# A minibinder for a DUF1398 protein, side chain by side chain

Our target was a DUF1398 domain-containing protein from Gammaproteobacteria: MIDINLLKECLNKKVSFPERIRNLSKIGIERYYVDLMKLEITYYSQDGESYVERMPIENLPALANDFNQAKVIEAIRAAQKGEIDYPAFLRNIIAAGTVSYTVYLDGEQVIYVGRKGESHTEKFHF

Our starting binder was a 64-residue helical miniprotein: SKEEEFKKKFKKFMEKLENGKMTKEEAEKAYNEYAKYYLEVVDDPDENHFELMMLYLAIQRFFQ

Backbone model:
């Protein structure tokens, strides 16, 4: 069972990204799913439990019909270079046709998904 | 301003990384120093983790 208080403590810690991932993994979180249509984040534990939070983001653009992988990659690279912030990143990937992305702690990757199952994967290692 | 100083440091770090002028050890050390400084001056945990996440992922792409 997810300890919601421990999860919130982990999410509020001011730590680097690899430390954040390690802390979440220690309390049993294996992945989290960001639903850009519902504006929700779902944290999934290794034992099959889940916890949903609402994203406090408003005024996002309409979703494009098609998944434009080149534009999604462009937004990711811009964010990696510090050229855009999170709201701009979300706006850009939604406008490029992204409906969700999942951060896989155990799987060490982020997968961005379009409305027809198109995807782009960004891998990482610790 | 300190925001301008952040952007300068970040840009220099990215230039070195993209030009192949850093080892993996140097990049990780610079990331930790940047993360420590950033976390001391920025109060928004979500914004902190996105920028720090994206910077970490950038390093991973260059040293895979």
């Amino acid at each position: 069972m997810i300890d919601i208080n421990l999860l919130k403590e982990c999410l509020n810690k001011k730590v680097s990204f690899p430390e954040r991932i390690r802390n979440l993994s220690k309390i049993g979180i294996e992945r989290y799913y960001v639903d850009l249509m519902k504006l929700e984040i779902t944290y999934y534990s290794q034992d099959g439990e889940s916890y949903v939070e609402r994203m406090p983001i408003e005024n996002l653009p309409a979703l494009a019909n098609d998944f434009n992988q080149a534009k999604v990659i462009e937004a990711i690279r811009a964010a990696q270079k510090g050229e855009i912030d999170y709201p701009a990143f979300l706006r850009n990937i939604i406008a490029a046709g992204t409906v969700s992305y999942t951060v896989y702690l155990d799987g060490e990757q982020v997968i961005y998904v379009g409305r027809k199952g198109e995807s782009h994967t960004e891998k990482f290692h610790f | 301003s300190k925001e301008e100083e952040f952007k300068k440091k970040f840009k220099k770090f990215m230039e070195k990384l993209e030009n192949g002028k850093m080892t993996k050890e140097e990049a990780e050390k610079a990331y930790n120093e940047y993360a420590k400084y950033y976390l001391e001056v920025v109060d928004d945990p979500d914004e902190n983790h996105f920028e720090l996440m994206m910077l970490y992922l950038a390093i991973q792409r260059f040293f895979q």

Let's begin with the site. The binder's third helix lay along a nonpolar stretch of the target, with A79, Y86 and F89 in one part and F17, P18, F124 and F126 in another. Around them stood the target's charged K14, R20, R77, K81 and D85. Every structure and every effect on binding you'll hear about was computed, not measured. Each round modified the best design so far, which I'll call the parent.

## Around the target's Q80 and F17

The first round was F10H+P45L+H49N+F62H, and the takeaway was that predicted binding improved. H10 kept phenylalanine's packing against the target's K81 and G82 and added hydrogen bonds to the backbone at Q80 and G82. L45 reached target N12 and K14, whereas proline had only grazed L11. N49 still leaned on target R20 but lost histidine's hydrogen bonds, and position 62 had no lasting contact either way. Binder D43 also lost its salt bridge to target K14. We can't apportion the credit, but all four replacements went forward.

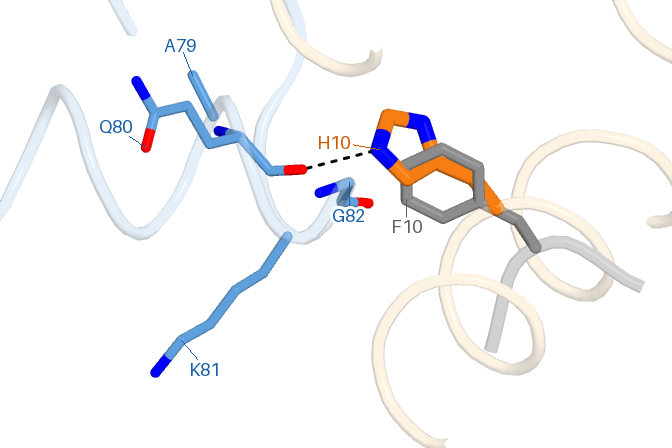
F10H beside target A79, Q80, K81 and G82, with the old side chain gray, the new one orange and target residues blue. Dashes in these pictures mark polar contacts in a single prediction; the description keeps to bonds found in a majority of the models.

Next the binder was modified through M53Q, and its computed affinity rose. Glutamine packed against target F17 as methionine had, and D43 regained its salt bridge. An amide may suit a partly exposed spot, though the local contacts didn't explain the gain. Q53 joined the parent.

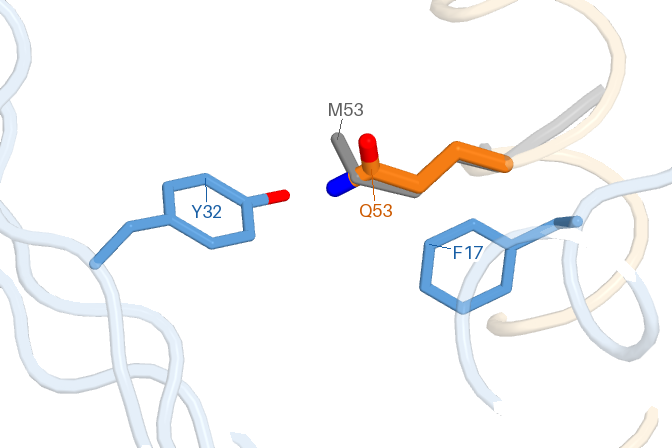
M53Q with target F17 and Y32.

With A58K, the predicted complex was much looser than the parent's. Lysine still touched target Q80, but binder H10 lost its hydrogen bonds to Q80 and G82. I'd infer that a long, charged side chain crowded a place where alanine allowed a close approach.

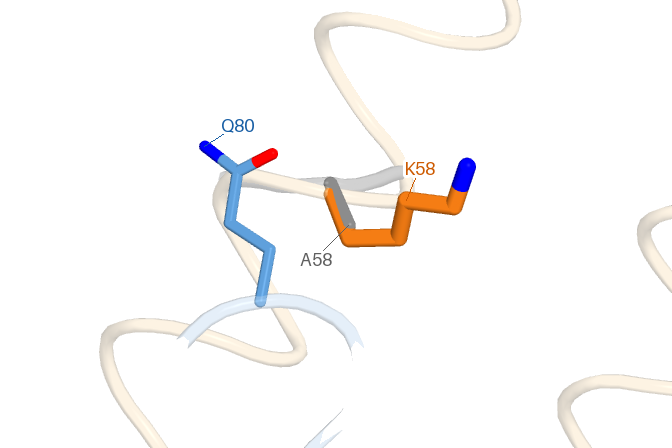
A58K with target Q80.

## Along the third helix

Variant F50A behaved in the model as a badly compromised binder. The ring had packed against target A79, D85, Y86 and F89, while alanine reached only Y86. That probably left a nonpolar hollow unfilled.

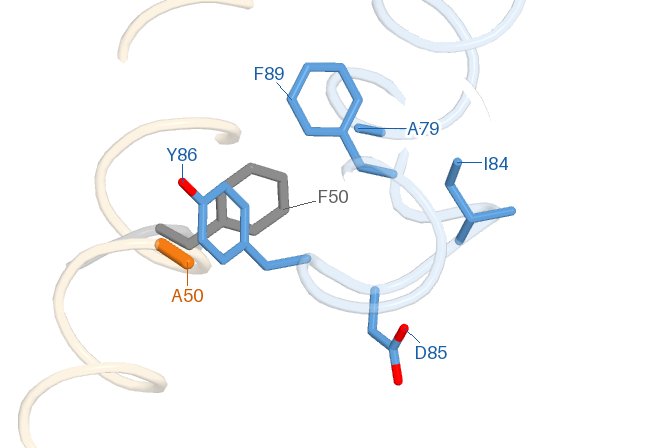
F50A with target A79, I84, D85, Y86 and F89.

Q64W, it seemed, left predicted affinity lower. The terminal glutamine had hydrogen-bonded to the backbone of target K123. Tryptophan instead lay across K123, F124 and H125, and binder Y56 lost touch with target F126. The broader contact apparently didn't repay those losses.

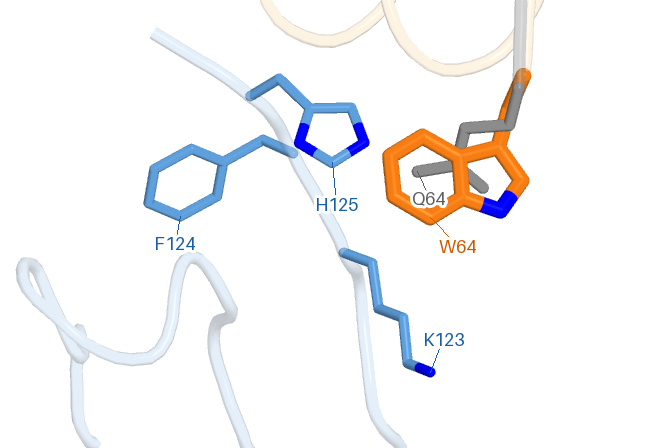
Q64W with target K123, F124 and H125.

For L52Q, the takeaway was a steep deterioration in predicted binding. Both side chains only brushed target V15, S16 and F17, yet farther off the D43 salt bridge and H10's bond to target G82 disappeared. Perhaps leucine supported the binder's own helix packing, which glutamine would do poorly.

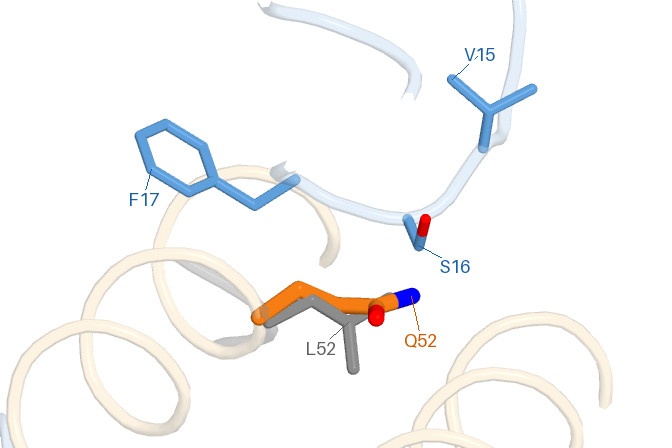
L52Q with target V15, S16 and F17.

Then came E47P+N49E+Q60E, and computed affinity fell. E49 gained a salt bridge with target R20, and E60 touched target H125 as well as F124. P47 removed a negative charge near target D85, but also a hydrogen bond to the backbone of Y86. Binder I should say L39 and L45 lost contacts with target K14 too. Proline may have disturbed the helix, though it wasn't tested alone.

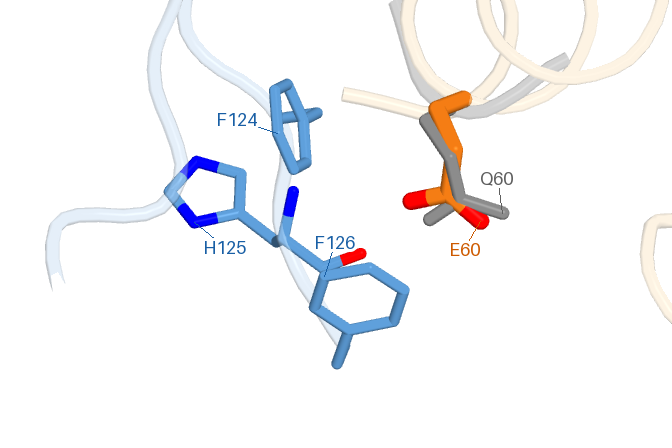
Q60E with target F124, H125 and F126.

The complex bearing N49S+F50Y was predicted to be far looser. Serine all but let go of target R20. Tyrosine kept phenylalanine's packing and even hydrogen-bonded to the backbone of target I84. Either losing the R20 contact or burying a hydroxyl could have been costly.

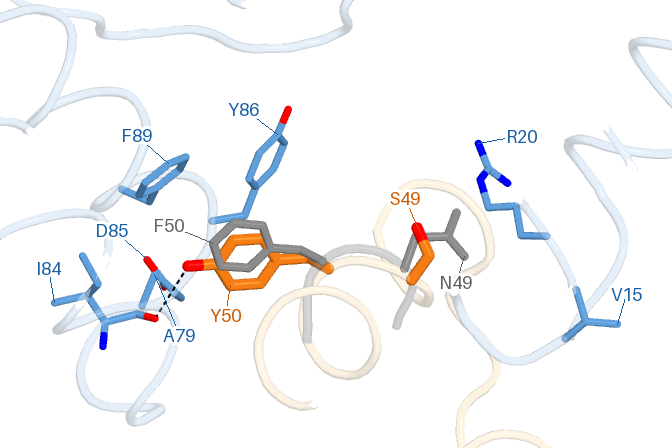
F50Y and N49S with target R20, A79, I84, Y86 and F89.

## The target's K14 loop and C-terminal tail

Variant L39I+N48L came out as an improved binder in the prediction. I39 kept leucine's packing on target K14 and V15, though its backbone hydrogen bond to K14 dropped out. L48 settled against K14, which asparagine had hardly reached. Remember that lysine has a long hydrocarbon stem, a plausible partner for leucine. Both replacements were kept.

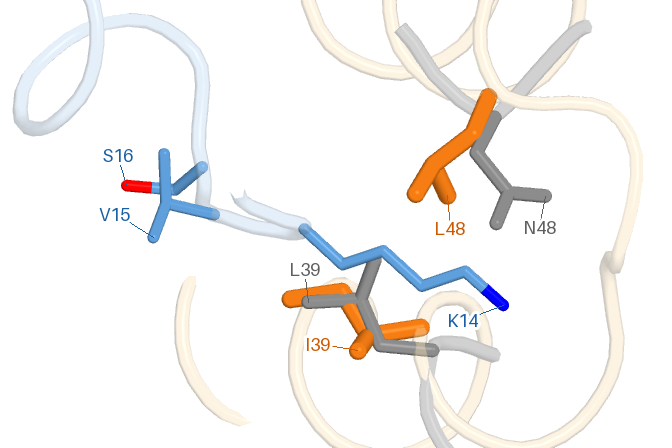
L39I and N48L with target K14, V15 and S16.

D46E+E47D+Q53K+Q64R appeared to leave predicted affinity far lower. The variant couldn't be placed reliably on the target, so I have no new contacts to describe. In the parent, D46 and E47 had met target Y86, and Q53 had rested on target F17. A lysine beside that ring and near target R20 is one suspect among four.

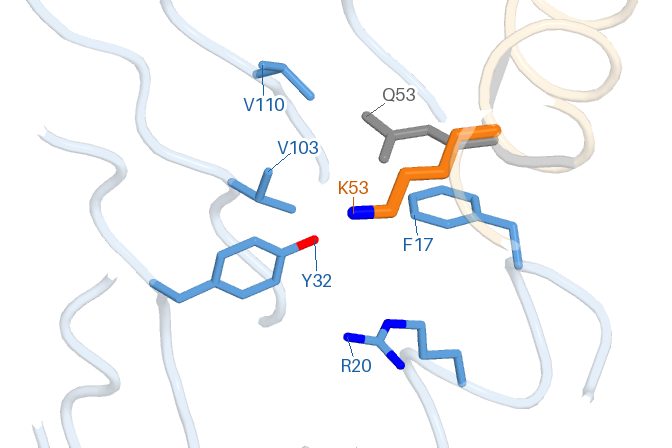
Q53K, with the variant laid onto the earlier design's pose, near target F17, R20 and Y32.

The takeaway for Q60A was better predicted binding. Glutamine had packed on target F124 and H125 and hydrogen-bonded to the H125 backbone. Alanine gave up H125 and sat against F124 and F126, while binder K24 gained packing and a backbone hydrogen bond at F126. Although binder Y56 also lost its bond to H125, the small side chain seemingly let the target's tail settle better. A60 went forward.

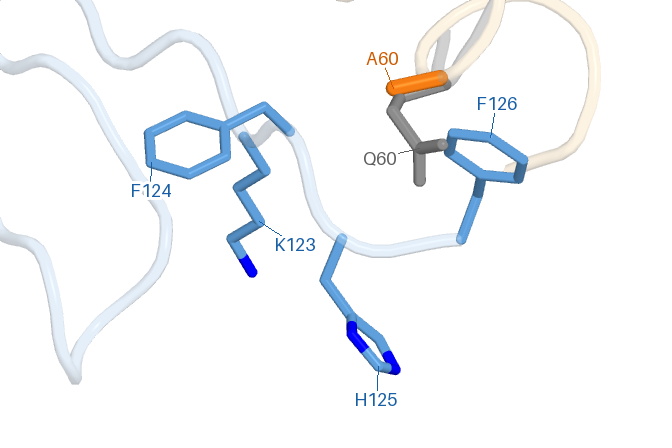
Q60A with target K123, F124, H125 and F126.

We then had E47Y+L48E+L52F, and modelled affinity dropped sharply. Y47 moved to target P87, giving up glutamate's hold on Y86, and binder D46 lost Y86 as well. E48 touched target K14 without forming a salt bridge. F52 pressed on target V15 and S16, where leucine had merely skimmed them, so added contact was no guarantee of a better prediction.

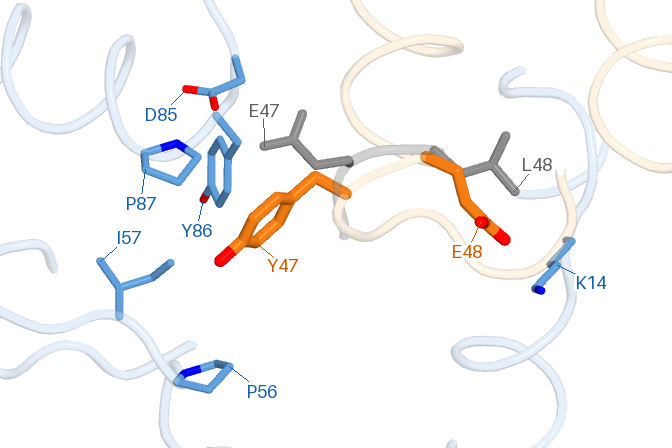
E47Y and L48E with target K14, D85, Y86 and P87.

## The first helix and the far end of the third

With M14I+K36D, the predicted complex was about as tight as the parent's. The binder's I14 packed on target K81, whereas methionine had only grazed Q80. Position 36 made no lasting target contact with either charge. The parent stayed as it was.

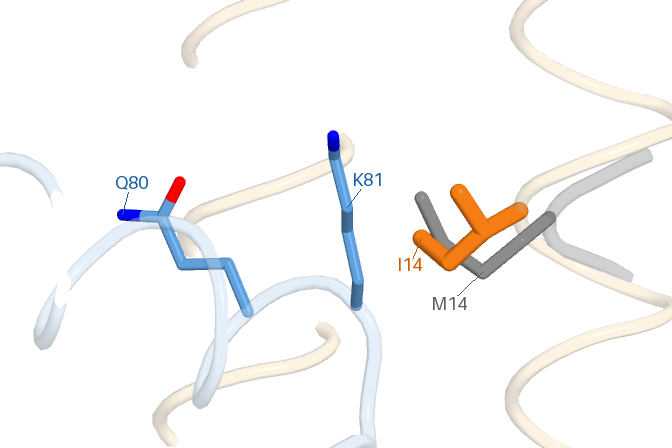
M14I with target Q80 and K81.

Variant Y56E was modelled as a weaker binder. Glutamate still reached target F17, P18 and F126 but lost F124, and binder K24 and E28 both came away from F126. A carboxylate was presumably a poor substitute for a ring among these nonpolar side chains.

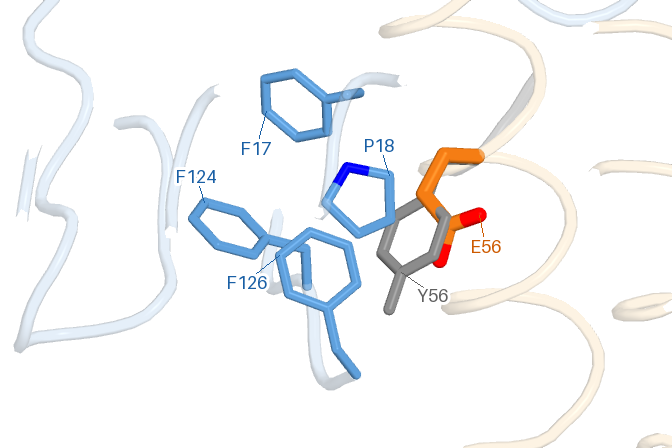
Y56E with target F17, P18, F124 and F126.

K2L+K8E+M14I, it seemed, left predicted affinity higher. I14 again packed on target K81, and binder L45 regained contact with target K14, while binder E47 lost its bond to Y86. Positions 2 and 8 had no lasting target contact before or after. Since M14I had also appeared in a neutral round, we can't simply credit it. Shedding positive charge might have helped beside this lysine- and arginine-rich site, though K36D had shed it too, so the contacts left the gain unexplained. All three were carried forward.

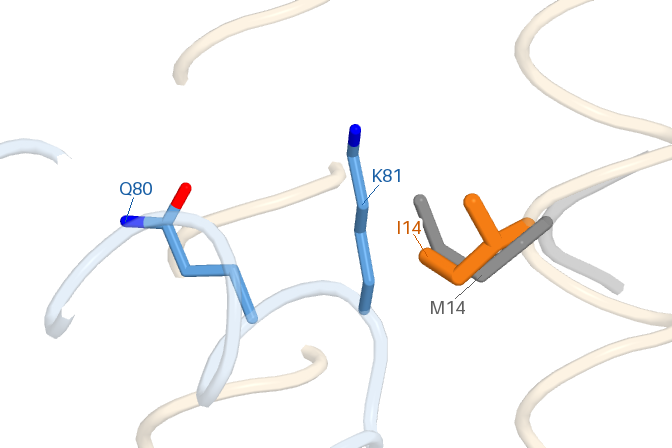
M14I with target Q80 and K81.

For Y31F+D43T+Y56H, the takeaway was much poorer predicted binding. F31 kept its packing on target S16 and P18 but lacked the hydroxyl that had bonded to the F17 backbone. T43 gave up the salt bridge to target K14. H56 kept tyrosine's partners and gained a backbone hydrogen bond at target F124, while binder Q64 lost contacts with the tail. The lost polar anchors were plausible causes, but none was isolated.

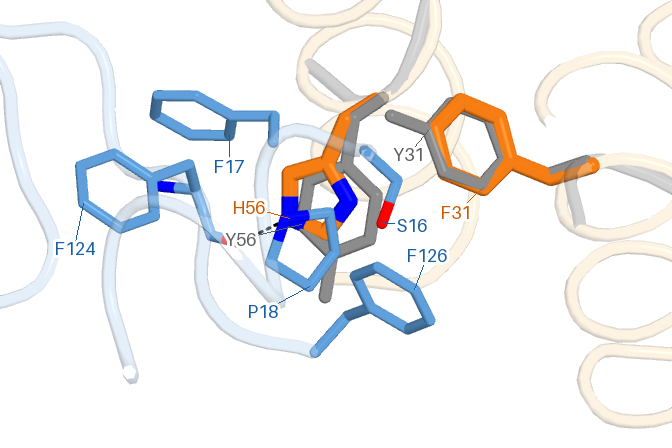
Y56H and Y31F with target S16, F17, P18, F124 and F126.

The binder was next modified through R61S, and its computed affinity fell. Arginine had packed against target R77 despite their like charges, whereas serine scarcely reached R77 or Q80. Binder L45 also slipped off target K14. The packing was apparently worth more than relief from the repulsion.

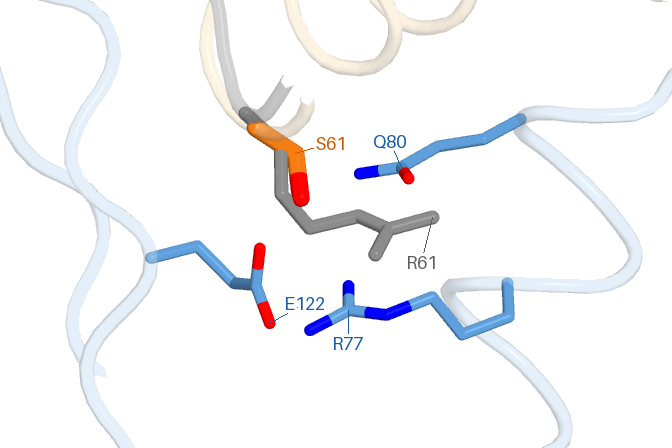
R61S with target R77, Q80 and E122.

The complex with I14T+L48Q+F50M+L52V was predicted to be much looser. T14 nearly lost target K81, Q48 stayed on target K14, and V52 packed on target S16 and F17. M50 retained target A79, Y86 and F89 but lost D85, and binder V42 and L45 both let go of K14. Several nonpolar side chains had become smaller or more polar together, so the blame couldn't be assigned.

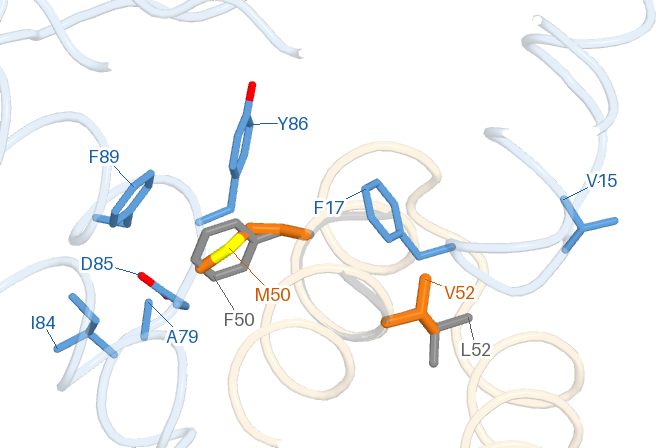
F50M and L52V with target V15, F17, A79, D85, Y86 and F89.

## The whole interface

The best design overall was the parent established by K2L+K8E+M14I. It had a confidently modelled interface and far better predicted binding than the start.

Here is its sequence: SLEEEFKEKHKKFIEKLENGKMTKEEAEKAYNEYAKYYIEVVDDLDELNFELQMLYLAIARHFQ

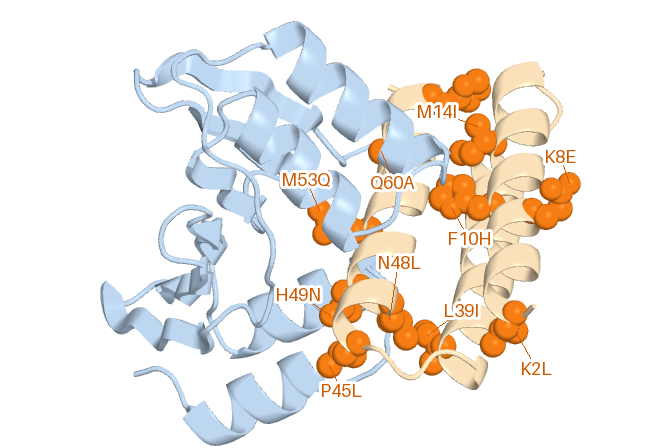
The final complex, with the target pale blue, the binder pale orange and side chains that differ from the start as orange spheres.

So what did this target want? The predictions favored aromatic rings on its nonpolar patches: binder F50 against target A79, Y86 and F89, and binder Y56 against F17, P18 and F126. They favored alanine at the close approaches, binder positions 58 and 60, along with glutamine at 53, leucine at 52 and a long side chain at 61 to reach target R77.

At the edges, the favored design used H10, Y31 and Q64 to hydrogen-bond to the target's backbone. It surrounded target K14 with nonpolar I39, L45 and L48 and met its charge with D43, although support for most of these came from combined replacements.

The predictions argued against shrinking binder positions 50 or 61, putting lysine at 58 or glutamate at 56, making 52 polar, and placing tryptophan at 64. They also cautioned against judging a replacement by a single new hydrogen bond or salt bridge, since several variants gained one and were still predicted to bind less well.